Engineer: The target is a DUF2849 domain-containing protein from Paracoccaceae, possibly one domain of it: MSRKFIPGVISANDLREGHVVYMNDAGRWVLRLSDAAYLDDPVIAEMWLSIANAQTDRVVGAYLAPATLGPNGPEPAHFREAFRASGPSIEIPGS

The starting nanobody is: EVQLVESGGGLVQPGGSLRLSCAASGFTSSFHSMAWFRQAPGKEREFVAESRRGREALYGASVVGRFTMSRDDSKNTVYLQMNSLRAEDTAVYYCAAITYEGGRRRVSYWGQGTLVTVSS

In silico complex, binder last:
């Protein structure tokens, strides 16, 4: 079913630990939404989601999580994504 | 002036192999990466593989382990070695060049495609 493209980030859950992870510009999984690659092109988003789905030994449930781009990187577009980003999978920052 | 020209498509039996090439010309120093996509009749376009300069290639789930992407920077050419071909690999294969525009990745150039048919 065709829908209007909404920019976002690739999000998944770590297969072993279960915490929320995001794919960064280097193609690595990171813990913070603000460190994720922001994807605003539908073709690029499809490409990155396919890459994430190929990593079945690393992550589960990869999807394009809606996001907006803030001054310090991607920010949640919806309450559900804000809740995911702020859950127990977030490491305690230094300071 | 940037042009991408695919070649190497054809008819092959299941289990066979083909090697696709994509020669790029024009101002290619701006490319972040080059990629292969494919589209079968009646289906949505599907990512196949991406090659970034100086990094290992990345693959889509349906082809990982069977396809290998490589590049020859001196010829501005990328290759797709397709092994263990299956009927579901039948598609038009498109070469693409990805650039940064406004700090974001875009597919800025597409080739015209080369047809691969896998049939017994």

Where does it sit?

Analyst: On a helical stretch of the target bearing Val43, Ile44, Met47, Trp48 and Ile51, beside loops carrying Asp25, Asp40 and Asp41. Numbering is sequential along each chain, not by an antibody scheme. All structures and changes in binding here are predicted, not measured.

Engineer: The first trial changes the nanobody's CDR3: arginine 106 to alanine and valine 107 to isoleucine. Arg106 forms a salt bridge with target Asp40, and Val107 rests on target Val43. Does this improve binding?

Analyst: No, predicted binding is worse. Ile107 also reaches target Ile44, but Ala106 only grazes the surface. The lost charge pair probably outweighs the added packing.

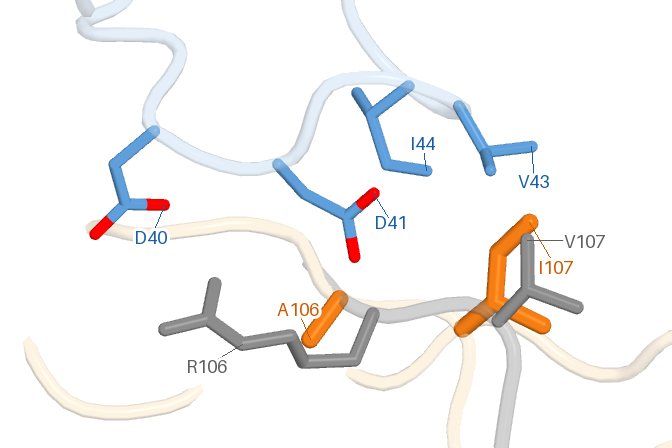
Arginine 106 to alanine and valine 107 to isoleucine near target Asp40 and Val43, with old side chains gray, new ones orange and target residues blue. Here and below, any dashes link polar atoms that lie close in one sampled model; the discussion ignores those that don't recur across predictions.

Engineer: Next come arginine 105 to phenylalanine and valine 107 to glycine. Arg105 pairs with target Asp25 and lies against Ile44 and Trp48. Would this mature affinity?

Analyst: No, predicted affinity erodes sharply. No reliable binding arrangement emerges. Phenylalanine cannot hydrogen-bond through its side chain, and glycine has none to pack, so either could be responsible.

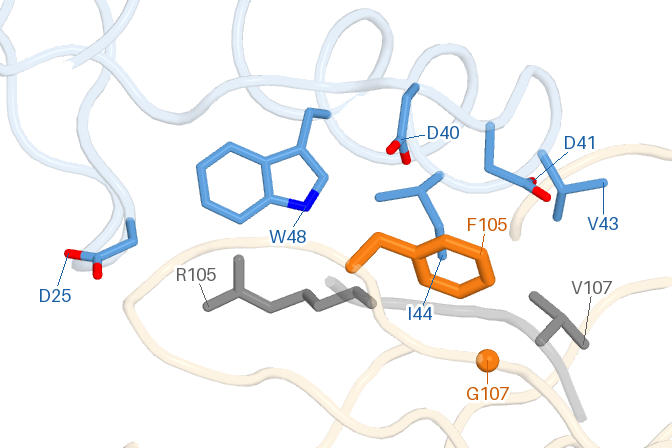
Arginine 105 to phenylalanine and valine 107 to glycine, near target Asp25, Val43 and Trp48.

Engineer: CDR3's Ile98 covers target Ile44 and Met47. With isoleucine 98 to lysine and arginine 105 to tyrosine, is the nanobody a weaker or stronger partner?

Analyst: Much weaker, the prediction suggests, and its placement is uncertain. Burying lysine's charge against hydrophobic residues is plausibly costly, though the substitutions cannot be separated.

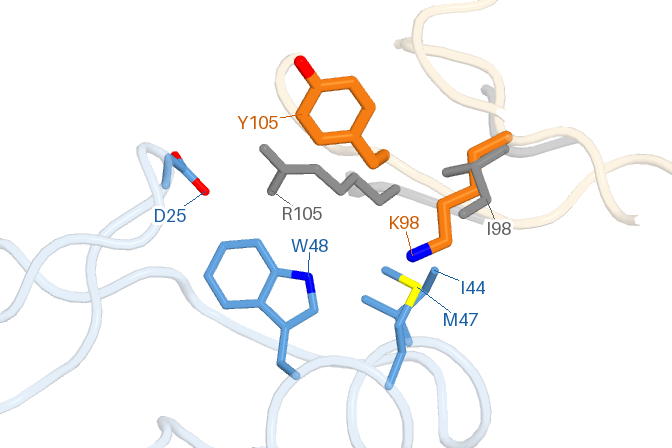
Isoleucine 98 to lysine and arginine 105 to tyrosine, overlaid on the earlier pose near target Asp25, Ile44 and Met47.

Engineer: Ile98 and Val107 both lie on the target helix. If I drop isoleucine 98 to serine with valine 107 to alanine from the panel, do I miss a better binder?

Analyst: No, drop it; predicted binding declines steeply, with no dependable pose. Shrinking both side chains probably leaves the helix poorly covered.

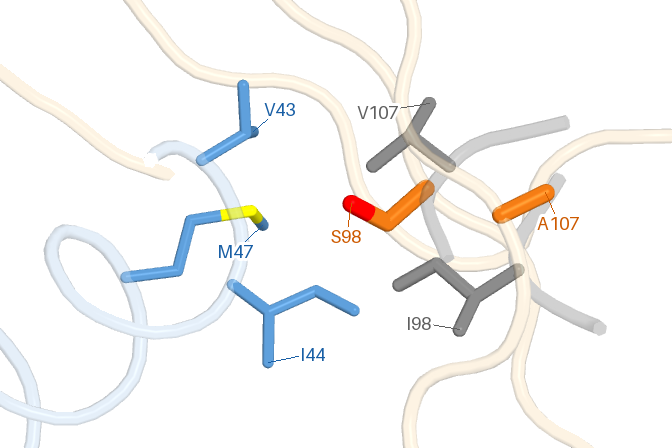
Isoleucine 98 to serine and valine 107 to alanine, near target Val43, Ile44 and Met47.

Engineer: CDR3's Arg104 lies against target Tyr38 and, like Arg106, pairs with Asp40. Do arginine 104 to serine and arginine 106 to leucine improve binding?

Analyst: No, modelled binding worsens. Ser104 hydrogen-bonds to target Asp40, while Leu106 makes little contact. A neutral hydrogen bond seems a poor replacement for the salt bridges.

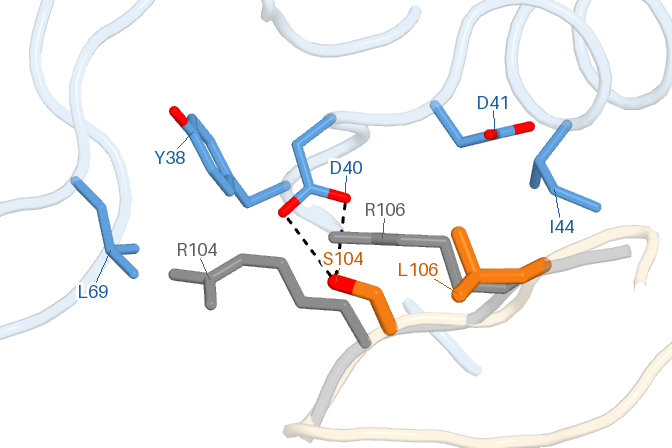
Arginine 104 to serine and arginine 106 to leucine, near target Tyr38, Asp40 and Asp41.

Engineer: Would arginine 104 to asparagine with valine 107 to methionine, at the contacts with target Asp40 and Val43, be affinity-maturing?

Analyst: No, computed affinity falls a long way, and the model cannot place the nanobody reliably. Asparagine gives up the charge, and flexible methionine may fit less well than compact valine.

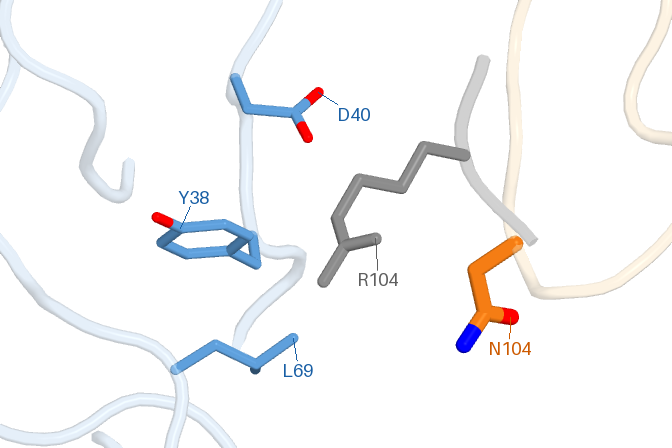
Arginine 104 to asparagine, overlaid on the earlier pose near target Tyr38 and Asp40.

Engineer: At those same contacts, is arginine 104 to phenylalanine with valine 107 to methionine weaker or stronger?

Analyst: Far weaker in the prediction, again without a trustworthy pose. Both variants lose Arg104 and gain Met107, so the cause stays ambiguous.

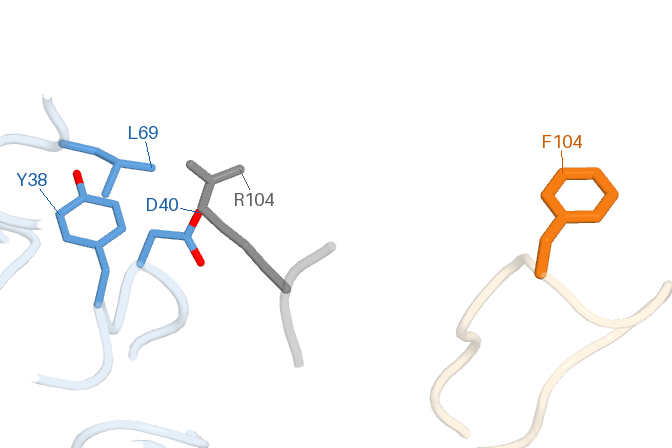
Arginine 104 to phenylalanine, overlaid on the earlier pose near target Tyr38 and Asp40.

Engineer: CDR1's His32 has no steady contact, and CDR2's Arg52 only brushes target Asp25, Ala26 and Trp48. Would dropping histidine 32 to arginine with arginine 52 to glutamine mean missing a better binder?

Analyst: Yes, keep it; it is predicted to bind better and becomes the current lead. Neither new residue gains a steady contact, but the nanobody's Arg55 now meets target Ala26, and its Leu58 meets Trp48. The benefit may be indirect; the contacts do not explain it clearly.

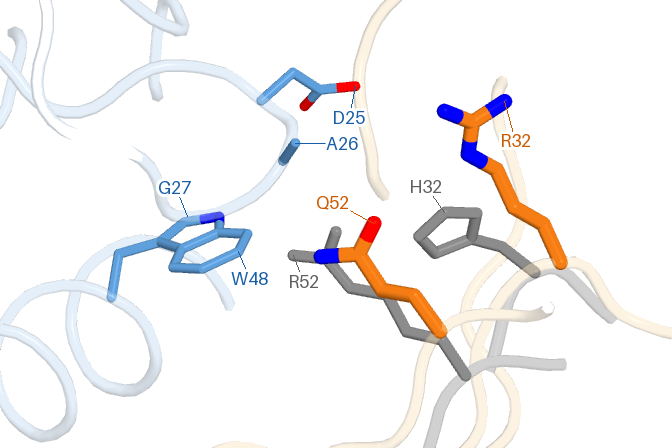
Histidine 32 to arginine and arginine 52 to glutamine, near target Asp25, Ala26 and Trp48.

Engineer: In that lead, CDR2's Leu58 touches target Trp48 and Ile51, and CDR3's Tyr100 hydrogen-bonds to target Asp25. Do leucine 58 to tryptophan and tyrosine 100 to histidine improve binding?

Analyst: No, they make predicted binding much worse. Trp58 keeps target Ile51 but trades Trp48 for Gly27, and His100 loses the hydrogen bond. Extra bulk or the lost bond could be responsible.

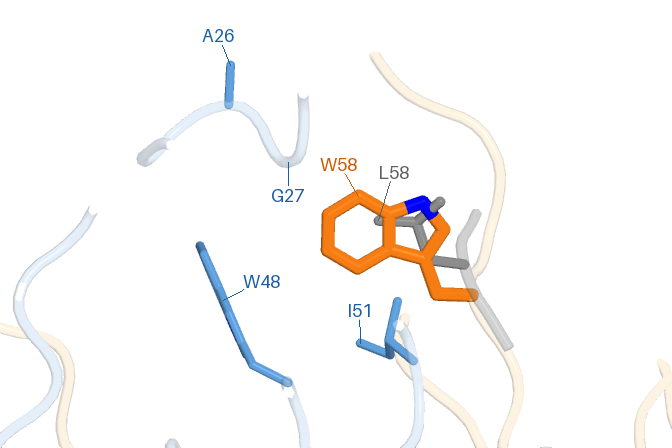
Leucine 58 to tryptophan, near target Gly27, Trp48 and Ile51.

Engineer: The nanobody's Gln52 skims the target's Asp25 loop, while its Arg55 rests on target Ala26, near the like-charged Arg28. Would glutamine 52 to valine with arginine 55 to valine mature affinity?

Analyst: No, expected affinity erodes heavily. Neither valine holds a contact, and the nanobody's Arg105 loses its bond to the backbone of target Asp25. Short side chains probably cannot reach this loop, outweighing any relief from repulsion.

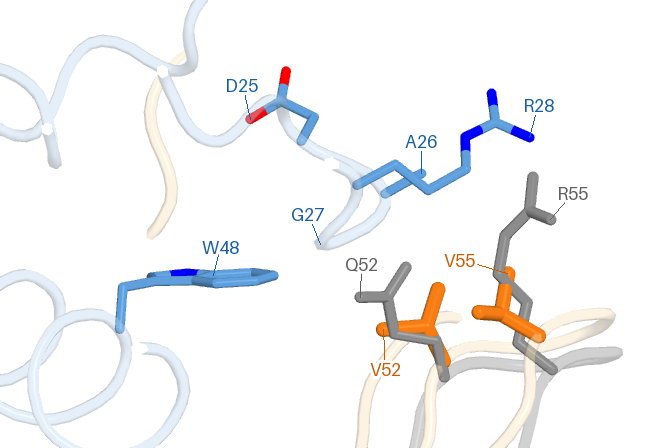
Glutamine 52 to valine and arginine 55 to valine, near target Asp25, Ala26 and Arg28.

Engineer: Back at the salt bridges to target Asp40, is arginine 104 to lysine with arginine 106 to asparagine weaker or stronger?

Analyst: Much weaker, as modelled. Lys104 keeps its bridge but leaves target Tyr38, and Asn106 loses its bridge. A new backbone bond from the nanobody's Val107 to target Asp41 apparently cannot compensate.

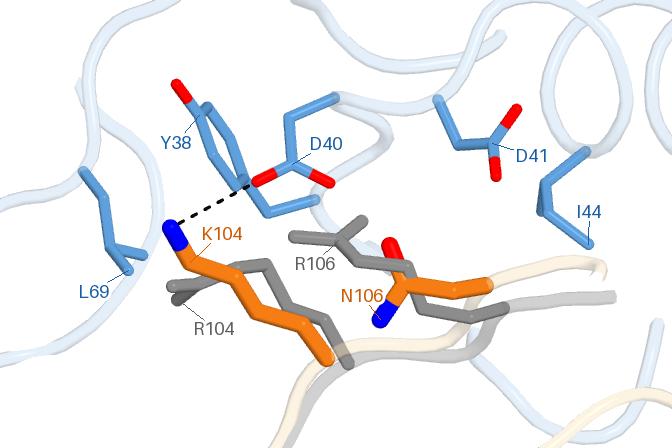
Arginine 104 to lysine and arginine 106 to asparagine, near target Tyr38, Asp40 and Asp41.

Engineer: Arg105 still pairs with target Asp25, and Val107 sits on Val43. Would I miss a better binder by dropping arginine 105 to histidine with valine 107 to leucine?

Analyst: No, predicted binding declines. His105 keeps the packing and hydrogen-bonds to target Asp25, and Leu107 adds Ile44. However, the salt bridge disappears and the nanobody's Arg104 leaves target Tyr38, which together may explain the decline.

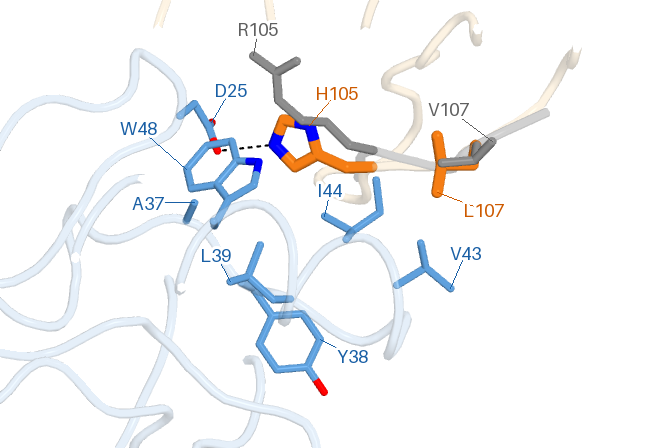
Arginine 105 to histidine and valine 107 to leucine, near target Asp25, Tyr38 and Val43.

Engineer: Leu58 and Arg105 both touch target Trp48. Do leucine 58 to arginine and arginine 105 to tyrosine improve binding?

Analyst: Yes, predicted binding improves, making this the current lead. Tyr105 hydrogen-bonds to target Asp25 and packs against Leu39, Ile44 and Trp48. Arg58 retains only target Ile51, while the nanobody's Arg32 now bonds to the Asp25 backbone. A ring with a hydroxyl plausibly suits this mixed surface, though neither substitution earns sole credit. This also points to Lys98 as the problem in the earlier tyrosine variant.

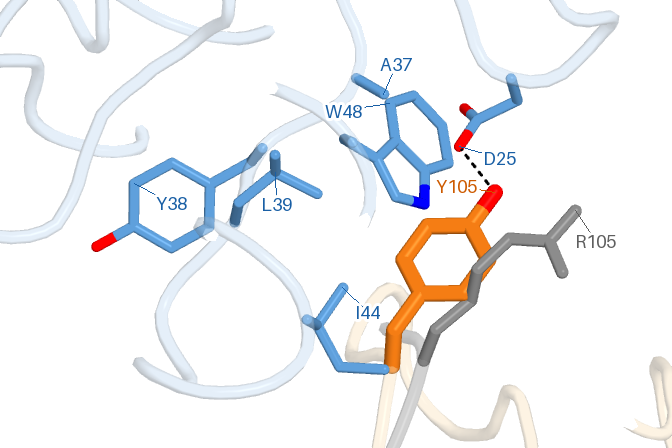
Arginine 105 to tyrosine, near target Asp25, Leu39, Ile44 and Trp48.

Engineer: CDR2's Glu50 lies on target Met47. Would glutamate 50 to methionine, with tyrosine 105 to asparagine, mature that lead's affinity?

Analyst: No, predicted affinity drops sharply. Met50 adds target Trp48, but Asn105 keeps only Ile44. Losing the ring and its hydrogen bond probably dominates.

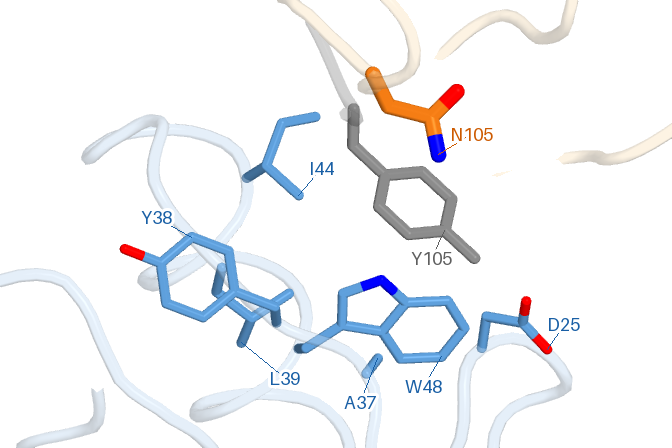
Tyrosine 105 to asparagine, near target Asp25, Leu39, Ile44 and Trp48.

Engineer: Arg32 and Tyr105 both bond to target Asp25. Is arginine 32 to leucine with tyrosine 105 to glycine weaker or stronger?

Analyst: Far weaker, the model indicates. Leu32 has no steady contact, Gly105 hardly any, and neighboring CDR3 packing loosens. Tyr105 may help hold that loop in place.

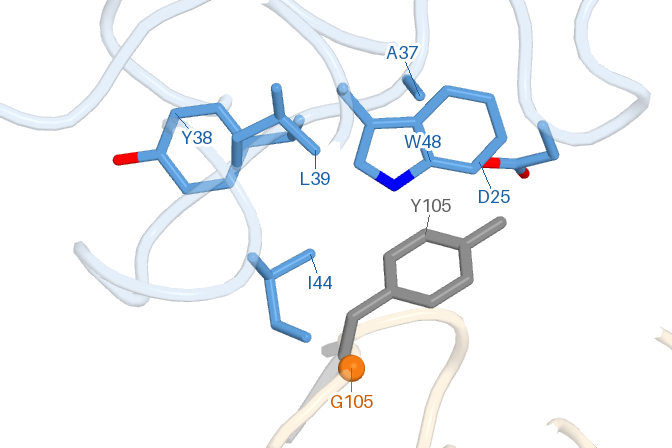
Tyrosine 105 to glycine, near target Asp25, Ile44 and Trp48.

Engineer: Ile98 covers target Ile44 and Met47, and Tyr100 now just brushes Asp25. Would dropping isoleucine 98 to phenylalanine with tyrosine 100 to glutamate cost me a better binder?

Analyst: No, computed binding declines steeply. Phe98 adds target Val43, but Glu100 makes no steady contact, the nanobody shifts, and its Tyr105 leaves target Asp25. Crowding by the ring or repulsion between acids could be responsible.

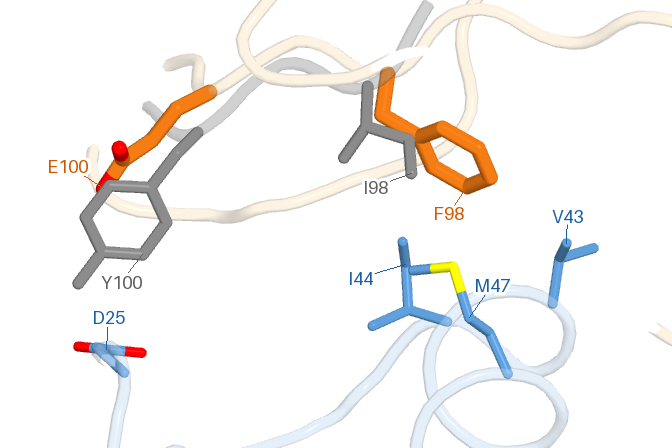
Isoleucine 98 to phenylalanine and tyrosine 100 to glutamate, near target Asp25, Val43 and Met47.

Engineer: Glu50 touches target Met47, and Val107 now touches Val43 and Ile44. Do glutamate 50 to proline and valine 107 to isoleucine improve binding?

Analyst: No, predicted binding is much worse. Ile107 keeps the same partners, but Pro50 loses contact and the pose moves. Proline may distort the backbone at the base of CDR2.

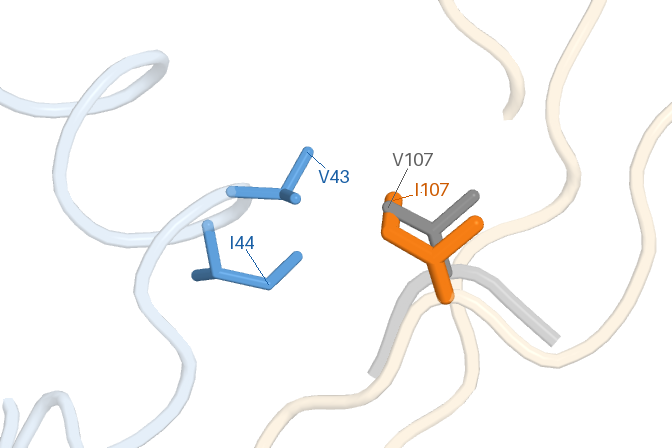
Valine 107 to isoleucine, near target Val43 and Ile44.

Engineer: Tyr100 grazes target Asp25, and Tyr105 bonds to it. Would tyrosine 100 to lysine with tyrosine 105 to serine be affinity-maturing?

Analyst: No, modelled affinity erodes. Lys100 forms a salt bridge with target Asp25, but Ser105 retains only Ile44. The bridge may offset part of the ring's loss.

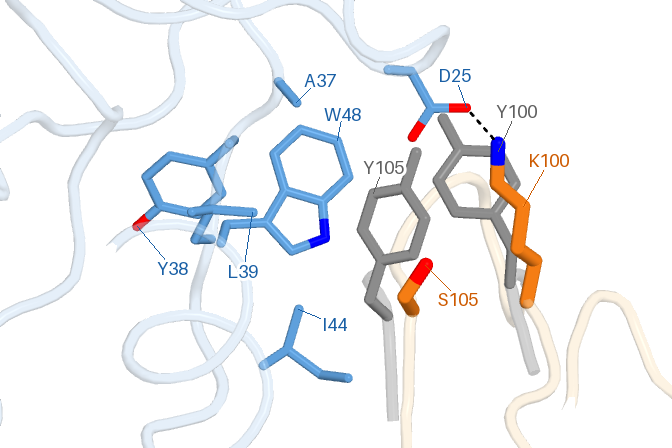
Tyrosine 100 to lysine and tyrosine 105 to serine, near target Asp25, Ile44 and Trp48.

Engineer: Which design comes out best overall?

Analyst: The one carrying histidine 32 to arginine, arginine 52 to glutamine, leucine 58 to arginine and arginine 105 to tyrosine. It is predicted to bind far better than the start, with a confidently modelled interface: EVQLVESGGGLVQPGGSLRLSCAASGFTSSFRSMAWFRQAPGKEREFVAESQRGREARYGASVVGRFTMSRDDSKNTVYLQMNSLRAEDTAVYYCAAITYEGGRYRVSYWGQGTLVTVSS

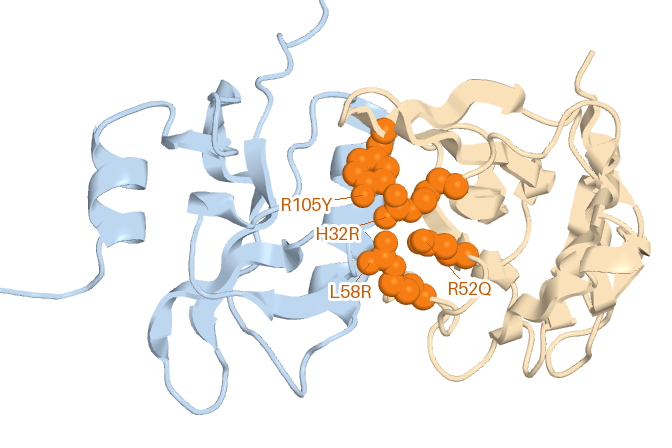
The final complex, with the target pale blue, the nanobody pale orange and side chains that differ from the start as orange spheres.

Engineer: What does this target want from a binder?

Analyst: The predictions favor hydrophobic cover for its helix, supplied by the nanobody's Ile98 and Val107 and framework Phe37 and Phe47. At the acidic edges, they favor arginines at binder positions 104 and 106 for target Asp40, and hydrogen-bond donors such as binder Arg32 and Arg55 for the Asp25 backbone. Binder Tyr105 links the two kinds of surface, bonding to target Asp25 while covering Leu39, Ile44 and Trp48.

Because every trial pairs substitutions, individual effects remain inferences. Still, the predictions argue against removing the arginines facing target Asp40. In the binder, they also disfavor shrinking position 105, departing from compact branched side chains at 98 and 107, and placing proline at 50.